The target is the putative endoribonuclease MazF from Actinomycetes.

Target sequence: MNRGELWTVTGGVYAAKPRPAIIIQDDLFAETDSVVVIPLTTTVTDTPISRVAVPNDETTKITEPSFAMIDKITTVRRSNLGARIGRAPTALLADIERSLMVFLGLAR

Starting nanobody binder, numbered sequentially along the chain: EVQLVESGGGLVQAGGSLRLSCAASGFTVSDYYMGWYRQAPGKQRVVVASIFEYGGLSYSNSVKGRFTISRDNAKNTVYLQMNSLKPEDTAVYYCAKLRGGSYLTPEDYYAYWGQGTQVTVSS

Here is the predicted structure of the unmutated complex.
Amino acid sequence: MNRGELWTVTGGVYAAKPRPAIIIQDDLFAETDSVVVIPLTTTVTDTPISRVAVPNDETTKITEPSFAMIDKITTVRRSNLGARIGRAPTALLADIERSLMVFLGLAR
Amino acid sequence: EVQLVESGGGLVQAGGSLRLSCAASGFTVSDYYMGWYRQAPGKQRVVVASIFEYGGLSYSNSVKGRFTISRDNAKNTVYLQMNSLKPEDTAVYYCAKLRGGSYLTPEDYYAYWGQGTQVTVSS
């Protein structure tokens, strides 16, 4: 379970509908019982500062174009990560990082 | 001021083709994630095709192999070439500027939509 991998998330708030999520936690912290993820949605919104586009391609391997929900960054138990789907390309991870810094007030 | 003006919609027979255009002003299209979306009657608006600032492309599975998104940076315009049209493609098509750029201005944080162009595919 490495930074930039897309996994299915089950249990907790996602028990009714498993969702893809991107692991954003640094690999140096692999010993934690939970891992920090950003869940995906296919839902389009009109106010998407909190949304980063995720392509459906041979690298991500998601079935439909989606959005990373920056404002829904959360922790999940590692036992609730189901299957690895694919990987976020480097440009996508950079965009997510920029969006997180802005959203959290860390961009100076 | 950000503006997006869609054109190229219309009525076409199944199997036909259309080319949608999205002329942009107030920003440079190659600096942003740009996309075409559609909304059929009684349905949610969904992504059809996207072009990322770095040049990556994304397509809904329902249009892969039939539709092609592209941009012309000299004309500041994004296109959707729609081939092998089906009645299921009938919808209002919207161009959108989504987030991107340097994040130095509030406009980089918001989505902007065109007014939409109707595509109707008859059998």

All structures and binding changes described here are computed predictions, not experimental observations.

The first design puts valine in place of the binder's Phe52 and tyrosine in place of its Arg99. Phe52, in CDR2, rests on target Ala53 and Pro55, while Arg99, in CDR3, forms a salt bridge with target Asp95 and a hydrogen bond with target Ser99. Predicted affinity declines steeply. No reliable complex emerges and the two effects cannot be separated, so the starting nanobody remains the working design.

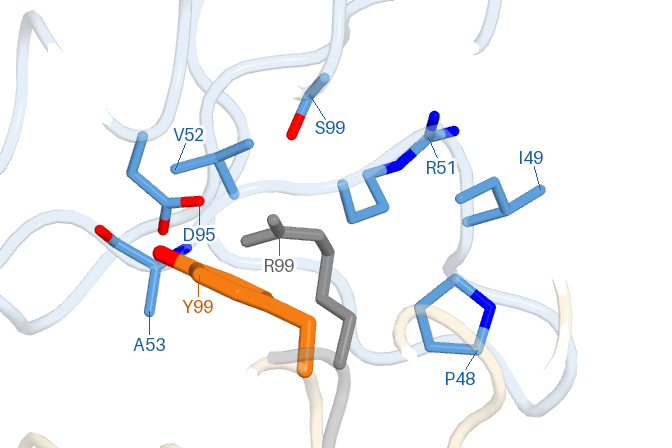
Tyrosine (orange) in place of binder Arg99 (gray), overlaid on the earlier pose, with target Asp95 and Ser99 (blue). Only one of the repeated predictions is pictured each time, with dashes for its possible hydrogen bonds; the description keeps to bonds found in a majority of the models.

The next design has tyrosine in place of Glu53, a CDR2 residue close to the like charge of target Asp95, and proline in place of Arg99, the partner of target Asp95 and Ser99. Against the working design, it likely wins on binding. Tyr53 lies against target Asp95 and hydrogen-bonds to it, and Pro99 meets target Pro48. Binder Tyr33 and Asn61 gain hydrogen bonds to target Asp95 and Glu64, respectively. Relief of charge repulsion may outweigh the lost salt bridge, although neither mutation is tested alone. Both are carried forward.

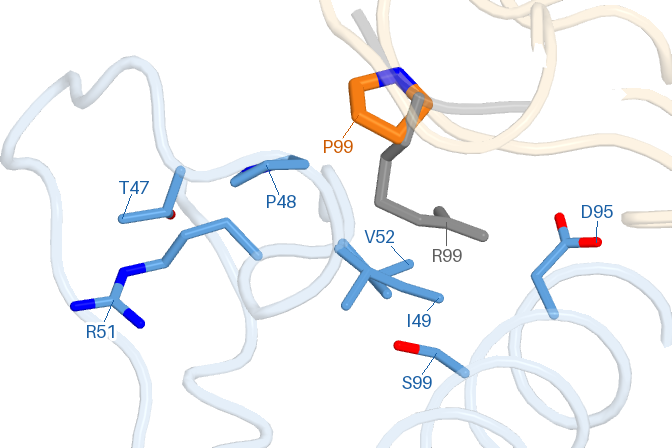
Proline in place of binder Arg99, with target Pro48, Asp95 and Ser99.

Threonine in place of Tyr33 removes a CDR1 ring that touches target Ala53 and hydrogen-bonds to target Asp95. Upon this mutation, the complex is predicted to form more readily. Thr33 makes no lasting contact and binder Asn61 loses its added bond, but binder Tyr53 gains a hydrogen bond to target Arg98. The smaller side chain may give Tyr53 room to settle against the target helix. Thr33 joins the working design.

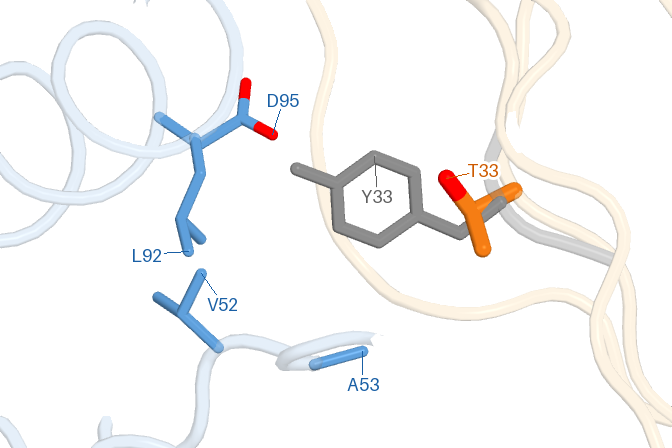
Threonine in place of binder Tyr33, with target Ala53 and Asp95.

Three mutations then come together: serine in place of Gly56 in CDR2, and serine in place of Leu104 and threonine in place of Ala111 in CDR3. None of the old residues has a persistent contact in the working design. For this combination, computed binding is higher. Ser56 rests on target Pro55 and binder Phe52 extends its contact to target Val54, while Ser104 and Thr111 find no steady partner. A closer CDR2 fit is a plausible cause, but no single mutation can be credited. All three are kept.

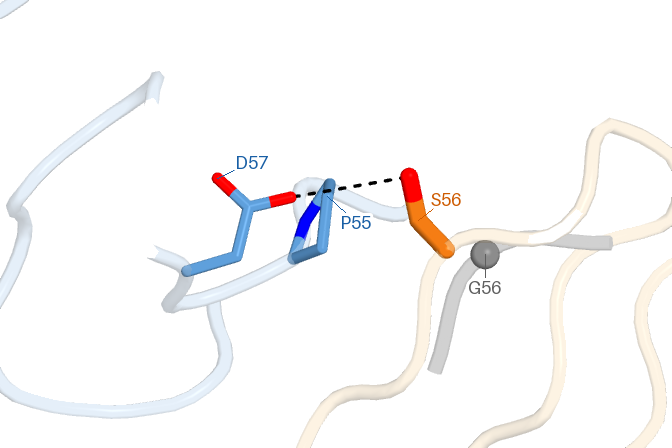
Serine in place of binder Gly56, with target Pro55 and Asp57.

Phenylalanine in place of both Tyr109 and Tyr110 removes two hydroxyls from CDR3. Tyr109 touches target Val102 and shares a backbone hydrogen bond with target Ile49, and Tyr110 lies on target Pro48. With these mutations, the complex is expected to be about as stable as before. Those contacts all persist, and binder Tyr54 reaches target Leu92, suggesting that the hydroxyls are dispensable. The working design keeps its tyrosines.

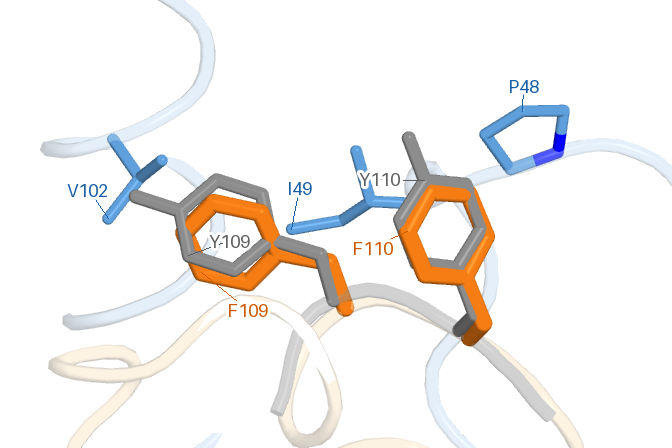
Phenylalanine in place of binder Tyr109 and Tyr110, with target Pro48, Ile49 and Val102.

Another design has valine in place of Tyr54, which contacts target Ala91 from CDR2, and histidine in place of the unengaged Thr111. The prediction is that binding deteriorates sharply. Val54 has no stable contact, and binder Phe52, Tyr53 and Ser56 lose their links to target Val54, Arg98 and Pro55, respectively. His111 meets target Phe67, and binder Tyr103, Tyr110 and Trp113 add contacts, but these apparently cannot offset a loosened CDR2. Neither mutation is kept.

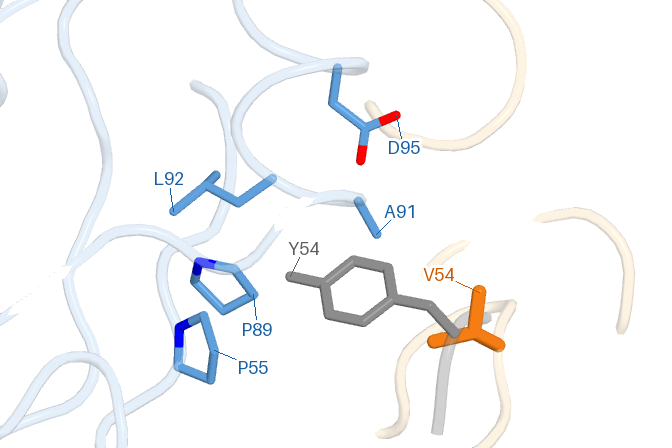
Valine in place of binder Tyr54, with target Pro55, Ala91 and Leu92.

Glutamine in place of Tyr59 is paired with valine in place of Tyr110. Tyr59, in CDR2, hydrogen-bonds through its backbone to target Asn56, and Tyr110 covers target Pro48. Modelled affinity falls far below that of the working design. The binder cannot be placed with confidence, so contacts offer no explanation, and the pair is dropped.

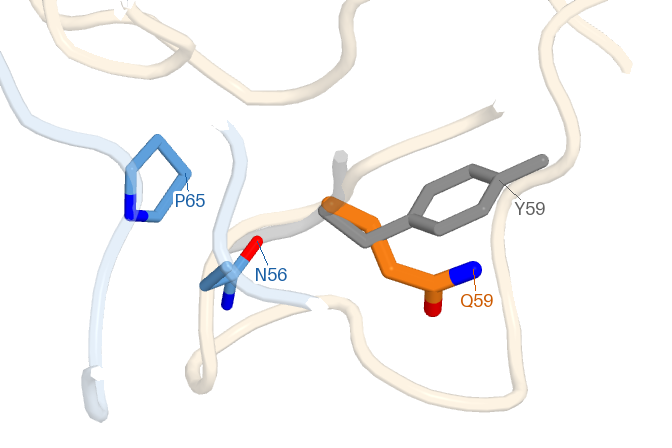
Glutamine in place of binder Tyr59, overlaid on the earlier pose, with target Asn56 and Pro65.

Lysine in place of Tyr110 and isoleucine in place of Thr111 alter the ring on target Pro48 and its uninvolved neighbor. This design likely ties with the working design on binding. Ile111 takes over the Pro48 contact, which may compensate for the missing ring. Binder Tyr103 and Tyr109 lose their hold on target Ile49, and a hydrogen bond to target Glu64 passes from binder Ser60 to Asn61. The working design is unchanged.

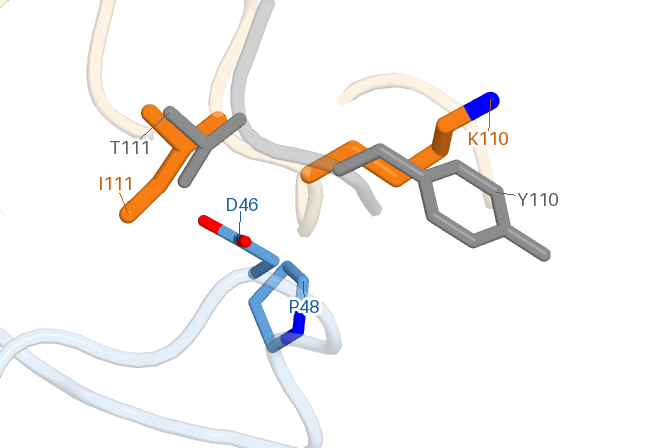
Lysine and isoleucine in place of binder Tyr110 and Thr111, with target Asp46 and Pro48.

The following design has glutamate in place of Tyr53, asparagine in place of Tyr54 and glycine in place of Tyr103. The first two tyrosines engage target Ala91, Asp95 and Arg98, while Tyr103, in CDR3, lies against target Ile49, Arg98 and Val102. The complex is predicted to form far less readily, and no dependable binding geometry results. Removing three rings from the target helix while returning a negative charge near its Asp95 could account for this. The mutations are discarded.

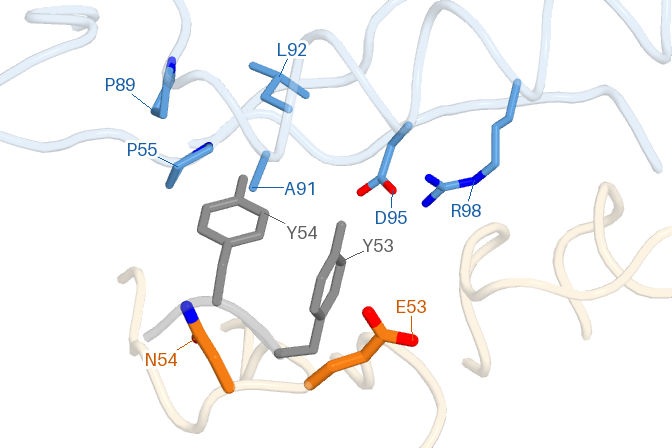
Glutamate and asparagine in place of binder Tyr53 and Tyr54, with target Ala91, Asp95 and Arg98.

Glycine in place of Phe52, on its own, deletes the side chain that spans target Ala53, Val54 and Pro55. For this mutation, predicted binding is much lower. Gly52 makes no steady contact while the other contacts survive, which points to the ring's nonpolar packing as a major contribution. Phe52 stays.

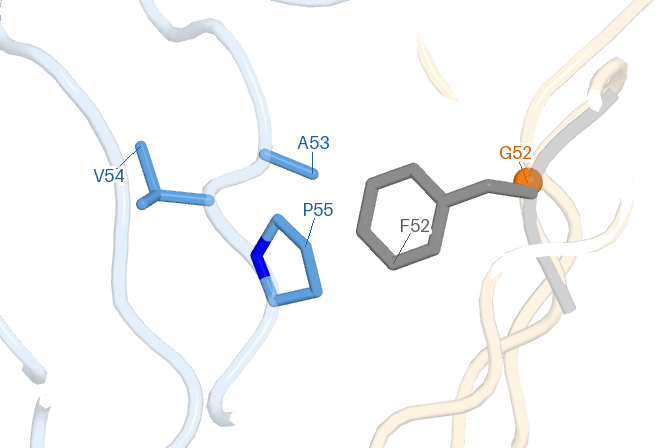
Glycine in place of binder Phe52, with target Ala53, Val54 and Pro55.

Tyrosine is next put in place of both Phe52 and Ser58. Phe52 covers target Ala53 through Pro55, and Ser58, also in CDR2, touches target Pro55 and hydrogen-bonds to the backbone and side chain of target Asn56. If the binder acquires both, the complex is expected to be far less stable. Its structure is uncertain, though a bulky ring may not fit the space that serine occupies. Neither mutation is adopted.

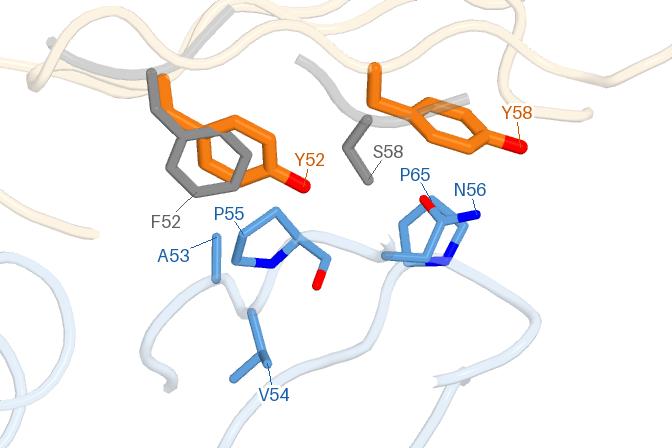
Tyrosine in place of binder Phe52 and Ser58, with target Ala53, Pro55 and Asn56.

Tyrosine in place of Phe52, on that same patch, is also combined with isoleucine in place of Leu57, a CDR2 residue that only grazes target Pro55, Asn56 and Asp57. Here, modelled binding deteriorates. Tyr52 keeps target Ala53 and Pro55 but not Val54, and Ile57 has no regular contact. Binder Ser56 leaves target Pro55 and binder Ser58 loses its bonds to target Asn56, although binder Tyr103 gains one to target Ser99. The added hydroxyl may displace CDR2. The working design stands.

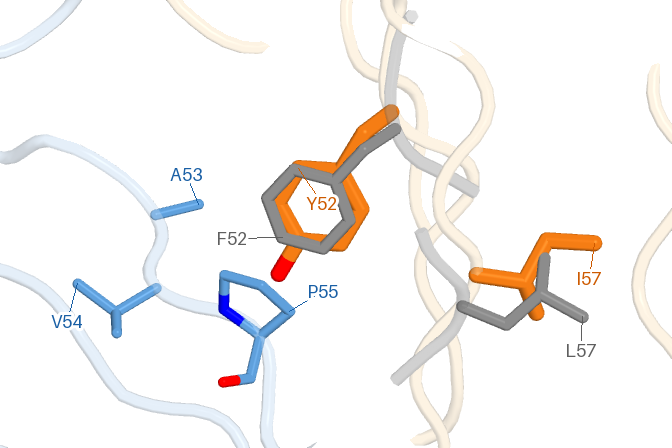
Tyrosine and isoleucine in place of binder Phe52 and Leu57, with target Ala53, Val54 and Pro55.

Arginine in place of Phe52 and isoleucine in place of Tyr54 change the rings that meet target Ala53 through Pro55 and target Ala91, respectively. Predicted affinity shows a large decline, with no trustworthy arrangement of the two proteins. A charged side chain probably suits the nonpolar patch poorly, though the loss of Tyr54 may contribute. Both mutations are set aside.

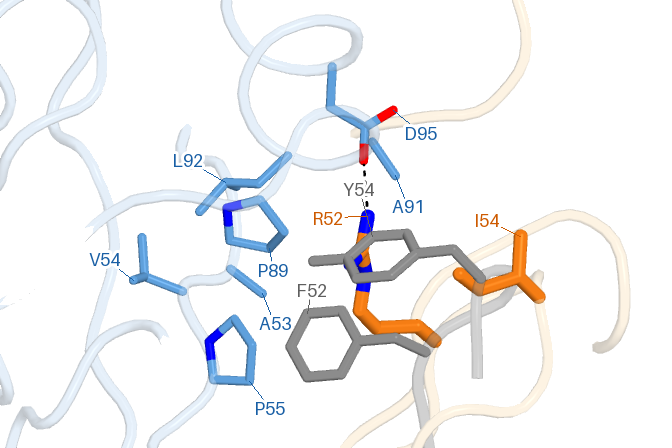
Arginine and isoleucine in place of binder Phe52 and Tyr54, with target Ala53, Pro55 and Ala91.

A further design has tryptophan in place of Phe52, serine in place of Tyr53 and alanine in place of Pro99. Phe52 sits on target Ala53 through Pro55, Tyr53 bonds to target Asp95 and Arg98, and Pro99 by now has no consistent contact. Against the working design, it likely loses heavily on binding and is not retained. Its placement is unresolved. Tryptophan may be too large and serine too short, but the effects are confounded.

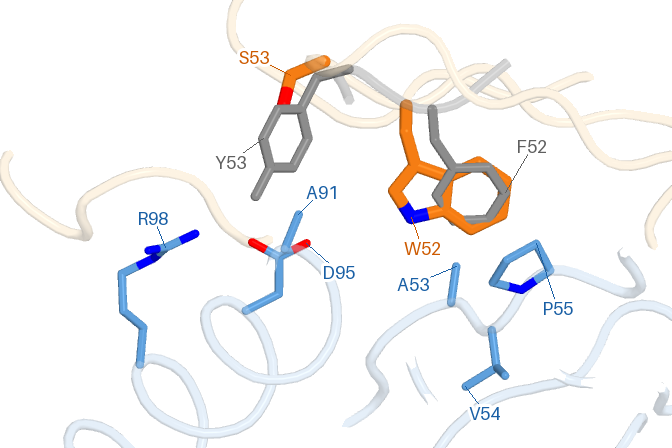
Tryptophan and serine in place of binder Phe52 and Tyr53, with target Pro55, Asp95 and Arg98.

Phenylalanine in place of Tyr53 removes the hydroxyl that bonds to target Asp95 and Arg98, and methionine in place of Tyr59 changes a residue whose backbone bonds to target Asn56. Upon these mutations, the complex is predicted to form about as readily. Phe53 still lies on target Asp95, and Met59 preserves the backbone bond. Binder Tyr54, Ser58 and Asn61 add contacts with target Leu92, Pro65 and Glu64, respectively. The ring of Tyr53 may therefore matter more than its hydrogen bonds. The working design stays as it is.

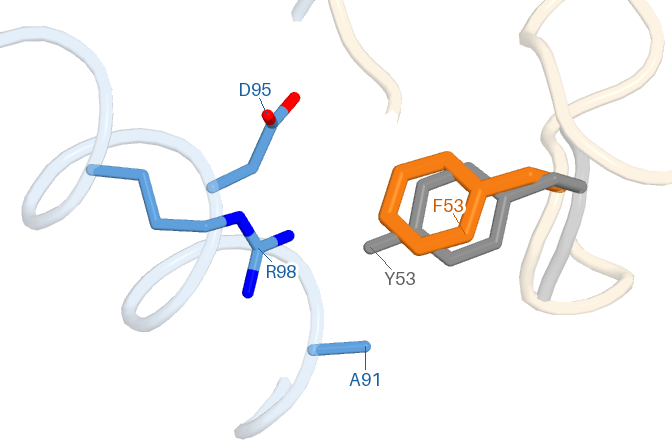
Phenylalanine in place of binder Tyr53, with target Ala91, Asp95 and Arg98.

Tyrosine in place of Phe52 is then joined by glutamate in place of Tyr53 and phenylalanine in place of Tyr103. On the target, the old residues contact Ala53 through Pro55; Asp95 and Arg98; and Ile49, Arg98 and Val102, respectively. For this set, computed binding is much lower. Tyr52 loses target Val54, Phe103 loses target Ile49, and binder Ser56 and Ser58 again give up their respective links to target Pro55 and Asn56. Glu53 sits near target Asp95, so repulsion probably compounds a disturbed CDR2. None is kept.

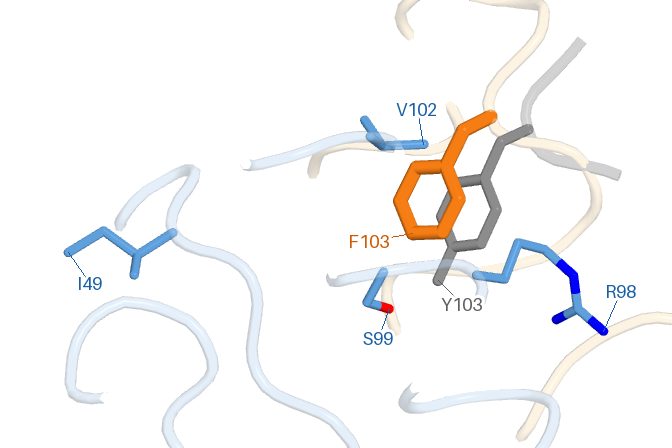
Phenylalanine in place of binder Tyr103, with target Ile49, Arg98 and Val102.

Another combination has leucine in place of Tyr53, phenylalanine in place of Leu57 and valine in place of Tyr103. The tyrosines together engage target Ile49, Asp95, Arg98 and Val102, while Leu57 brushes target Pro55 through Asp57. With all three mutations, the complex is expected to be less stable. Leu53 has no firm contact, Phe57 remains peripheral and Val103 retains only target Val102, though binder Tyr54 gains target Leu92. The aliphatic side chains probably lack the reach of the rings. This design is not carried forward.

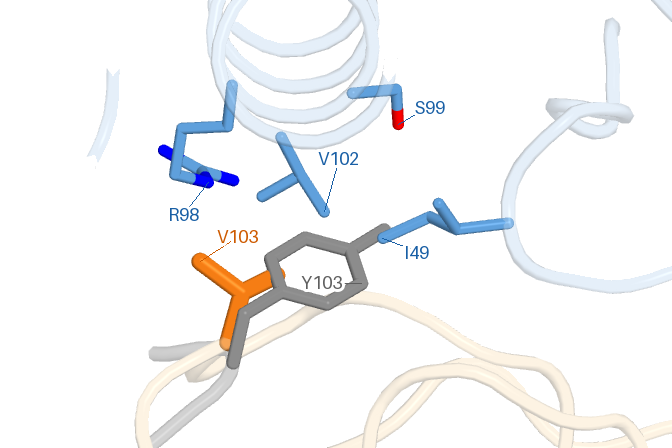
Valine in place of binder Tyr103, with target Ile49, Arg98 and Val102.

Aspartate in place of Phe52, the ring on target Ala53 through Pro55, is paired with isoleucine in place of Tyr59, the backbone partner of target Asn56. The predicted result is that binding deteriorates severely. No well-defined complex is obtained. Burying a carboxylate against a nonpolar surface is likely costly, although Ile59 may also play a part. Both are rejected.

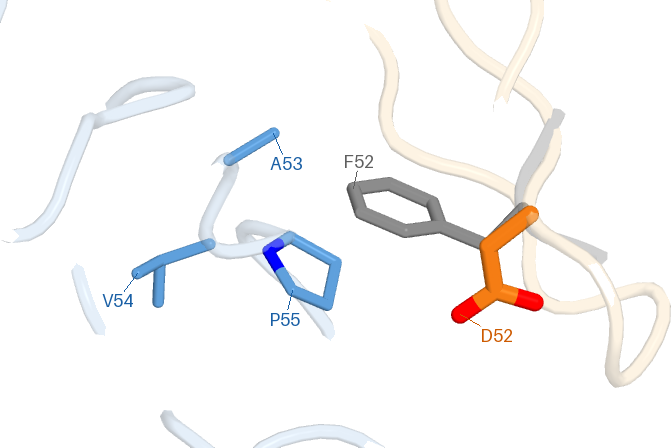
Aspartate in place of binder Phe52, overlaid on the earlier pose, with target Ala53, Val54 and Pro55.

Isoleucine in place of Phe52, as a single mutation, exchanges the ring on target Ala53, Val54 and Pro55 for a branched nonpolar side chain. Predicted affinity drops far below that of the working design. Ile52 reaches only target Pro55, and binder Tyr53 loses its bond to target Arg98. Hydrophobicity alone appears insufficient without the breadth of a flat ring, and Phe52 is retained.

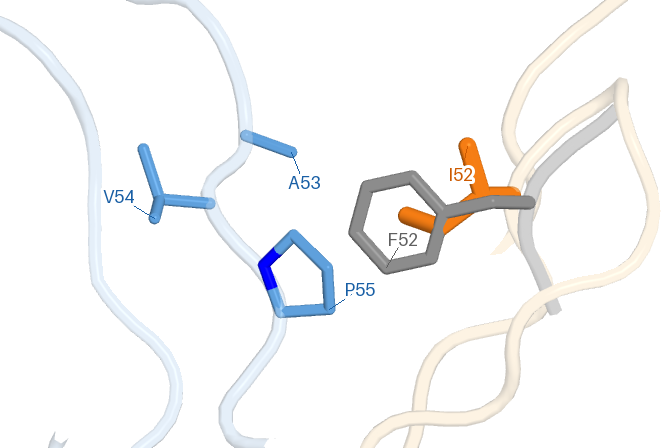
Isoleucine in place of binder Phe52, with target Ala53, Val54 and Pro55.

The best design overall is the fourth, which carries Thr33, Tyr53, Ser56, Pro99, Ser104 and Thr111. It is predicted to bind far better than the starting nanobody, through a confidently modelled interface.

Final sequence: EVQLVESGGGLVQAGGSLRLSCAASGFTVSDYTMGWYRQAPGKQRVVVASIFYYGSLSYSNSVKGRFTISRDNAKNTVYLQMNSLKPEDTAVYYCAKLPGGSYSTPEDYYTYWGQGTQVTVSS

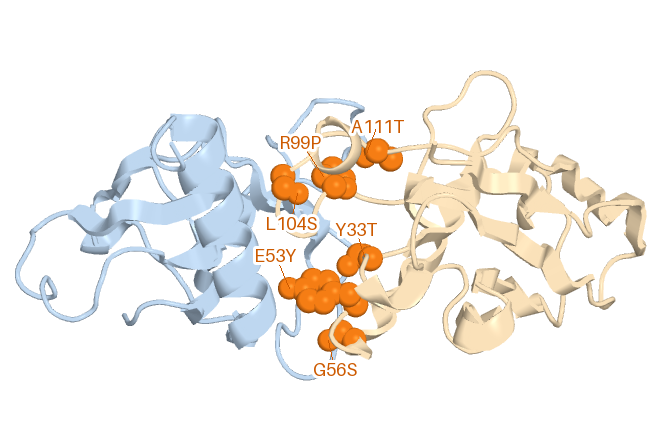
The whole final complex, with the target in pale blue, the binder in pale orange and side chains that differ from the start as orange spheres.

The predictions favor a binder anchored by CDR2, with phenylalanine at position 52 lying across target Ala53, Val54 and Pro55. Every design that replaces it fares worse, and the glycine and isoleucine mutations isolate the effect. They also favor an uncharged aromatic residue at binder position 53, either tyrosine or phenylalanine, against target Asp95. Less directly, the combined mutations support binder Tyr54 on target Ala91, small serines at binder positions 56 and 58 beside target Pro55 and Asn56, and binder Tyr103 across target Ile49, Arg98 and Val102.

The framework completes the modelled interface, although its contacts are never varied: binder Tyr37, Val47 and Trp113 cover target Val44, Pro65 and Phe67, and binder Ser60 and Asn61 hydrogen-bond around target Glu64. Binder positions 109 to 111 appear more tolerant, with predicted binding holding steady in designs that keep a nonpolar contact on target Pro48. The predictions argue against an acidic residue facing target Asp95, any change in the size or charge of binder Phe52, and new peripheral contacts gained at the expense of the CDR2 fit.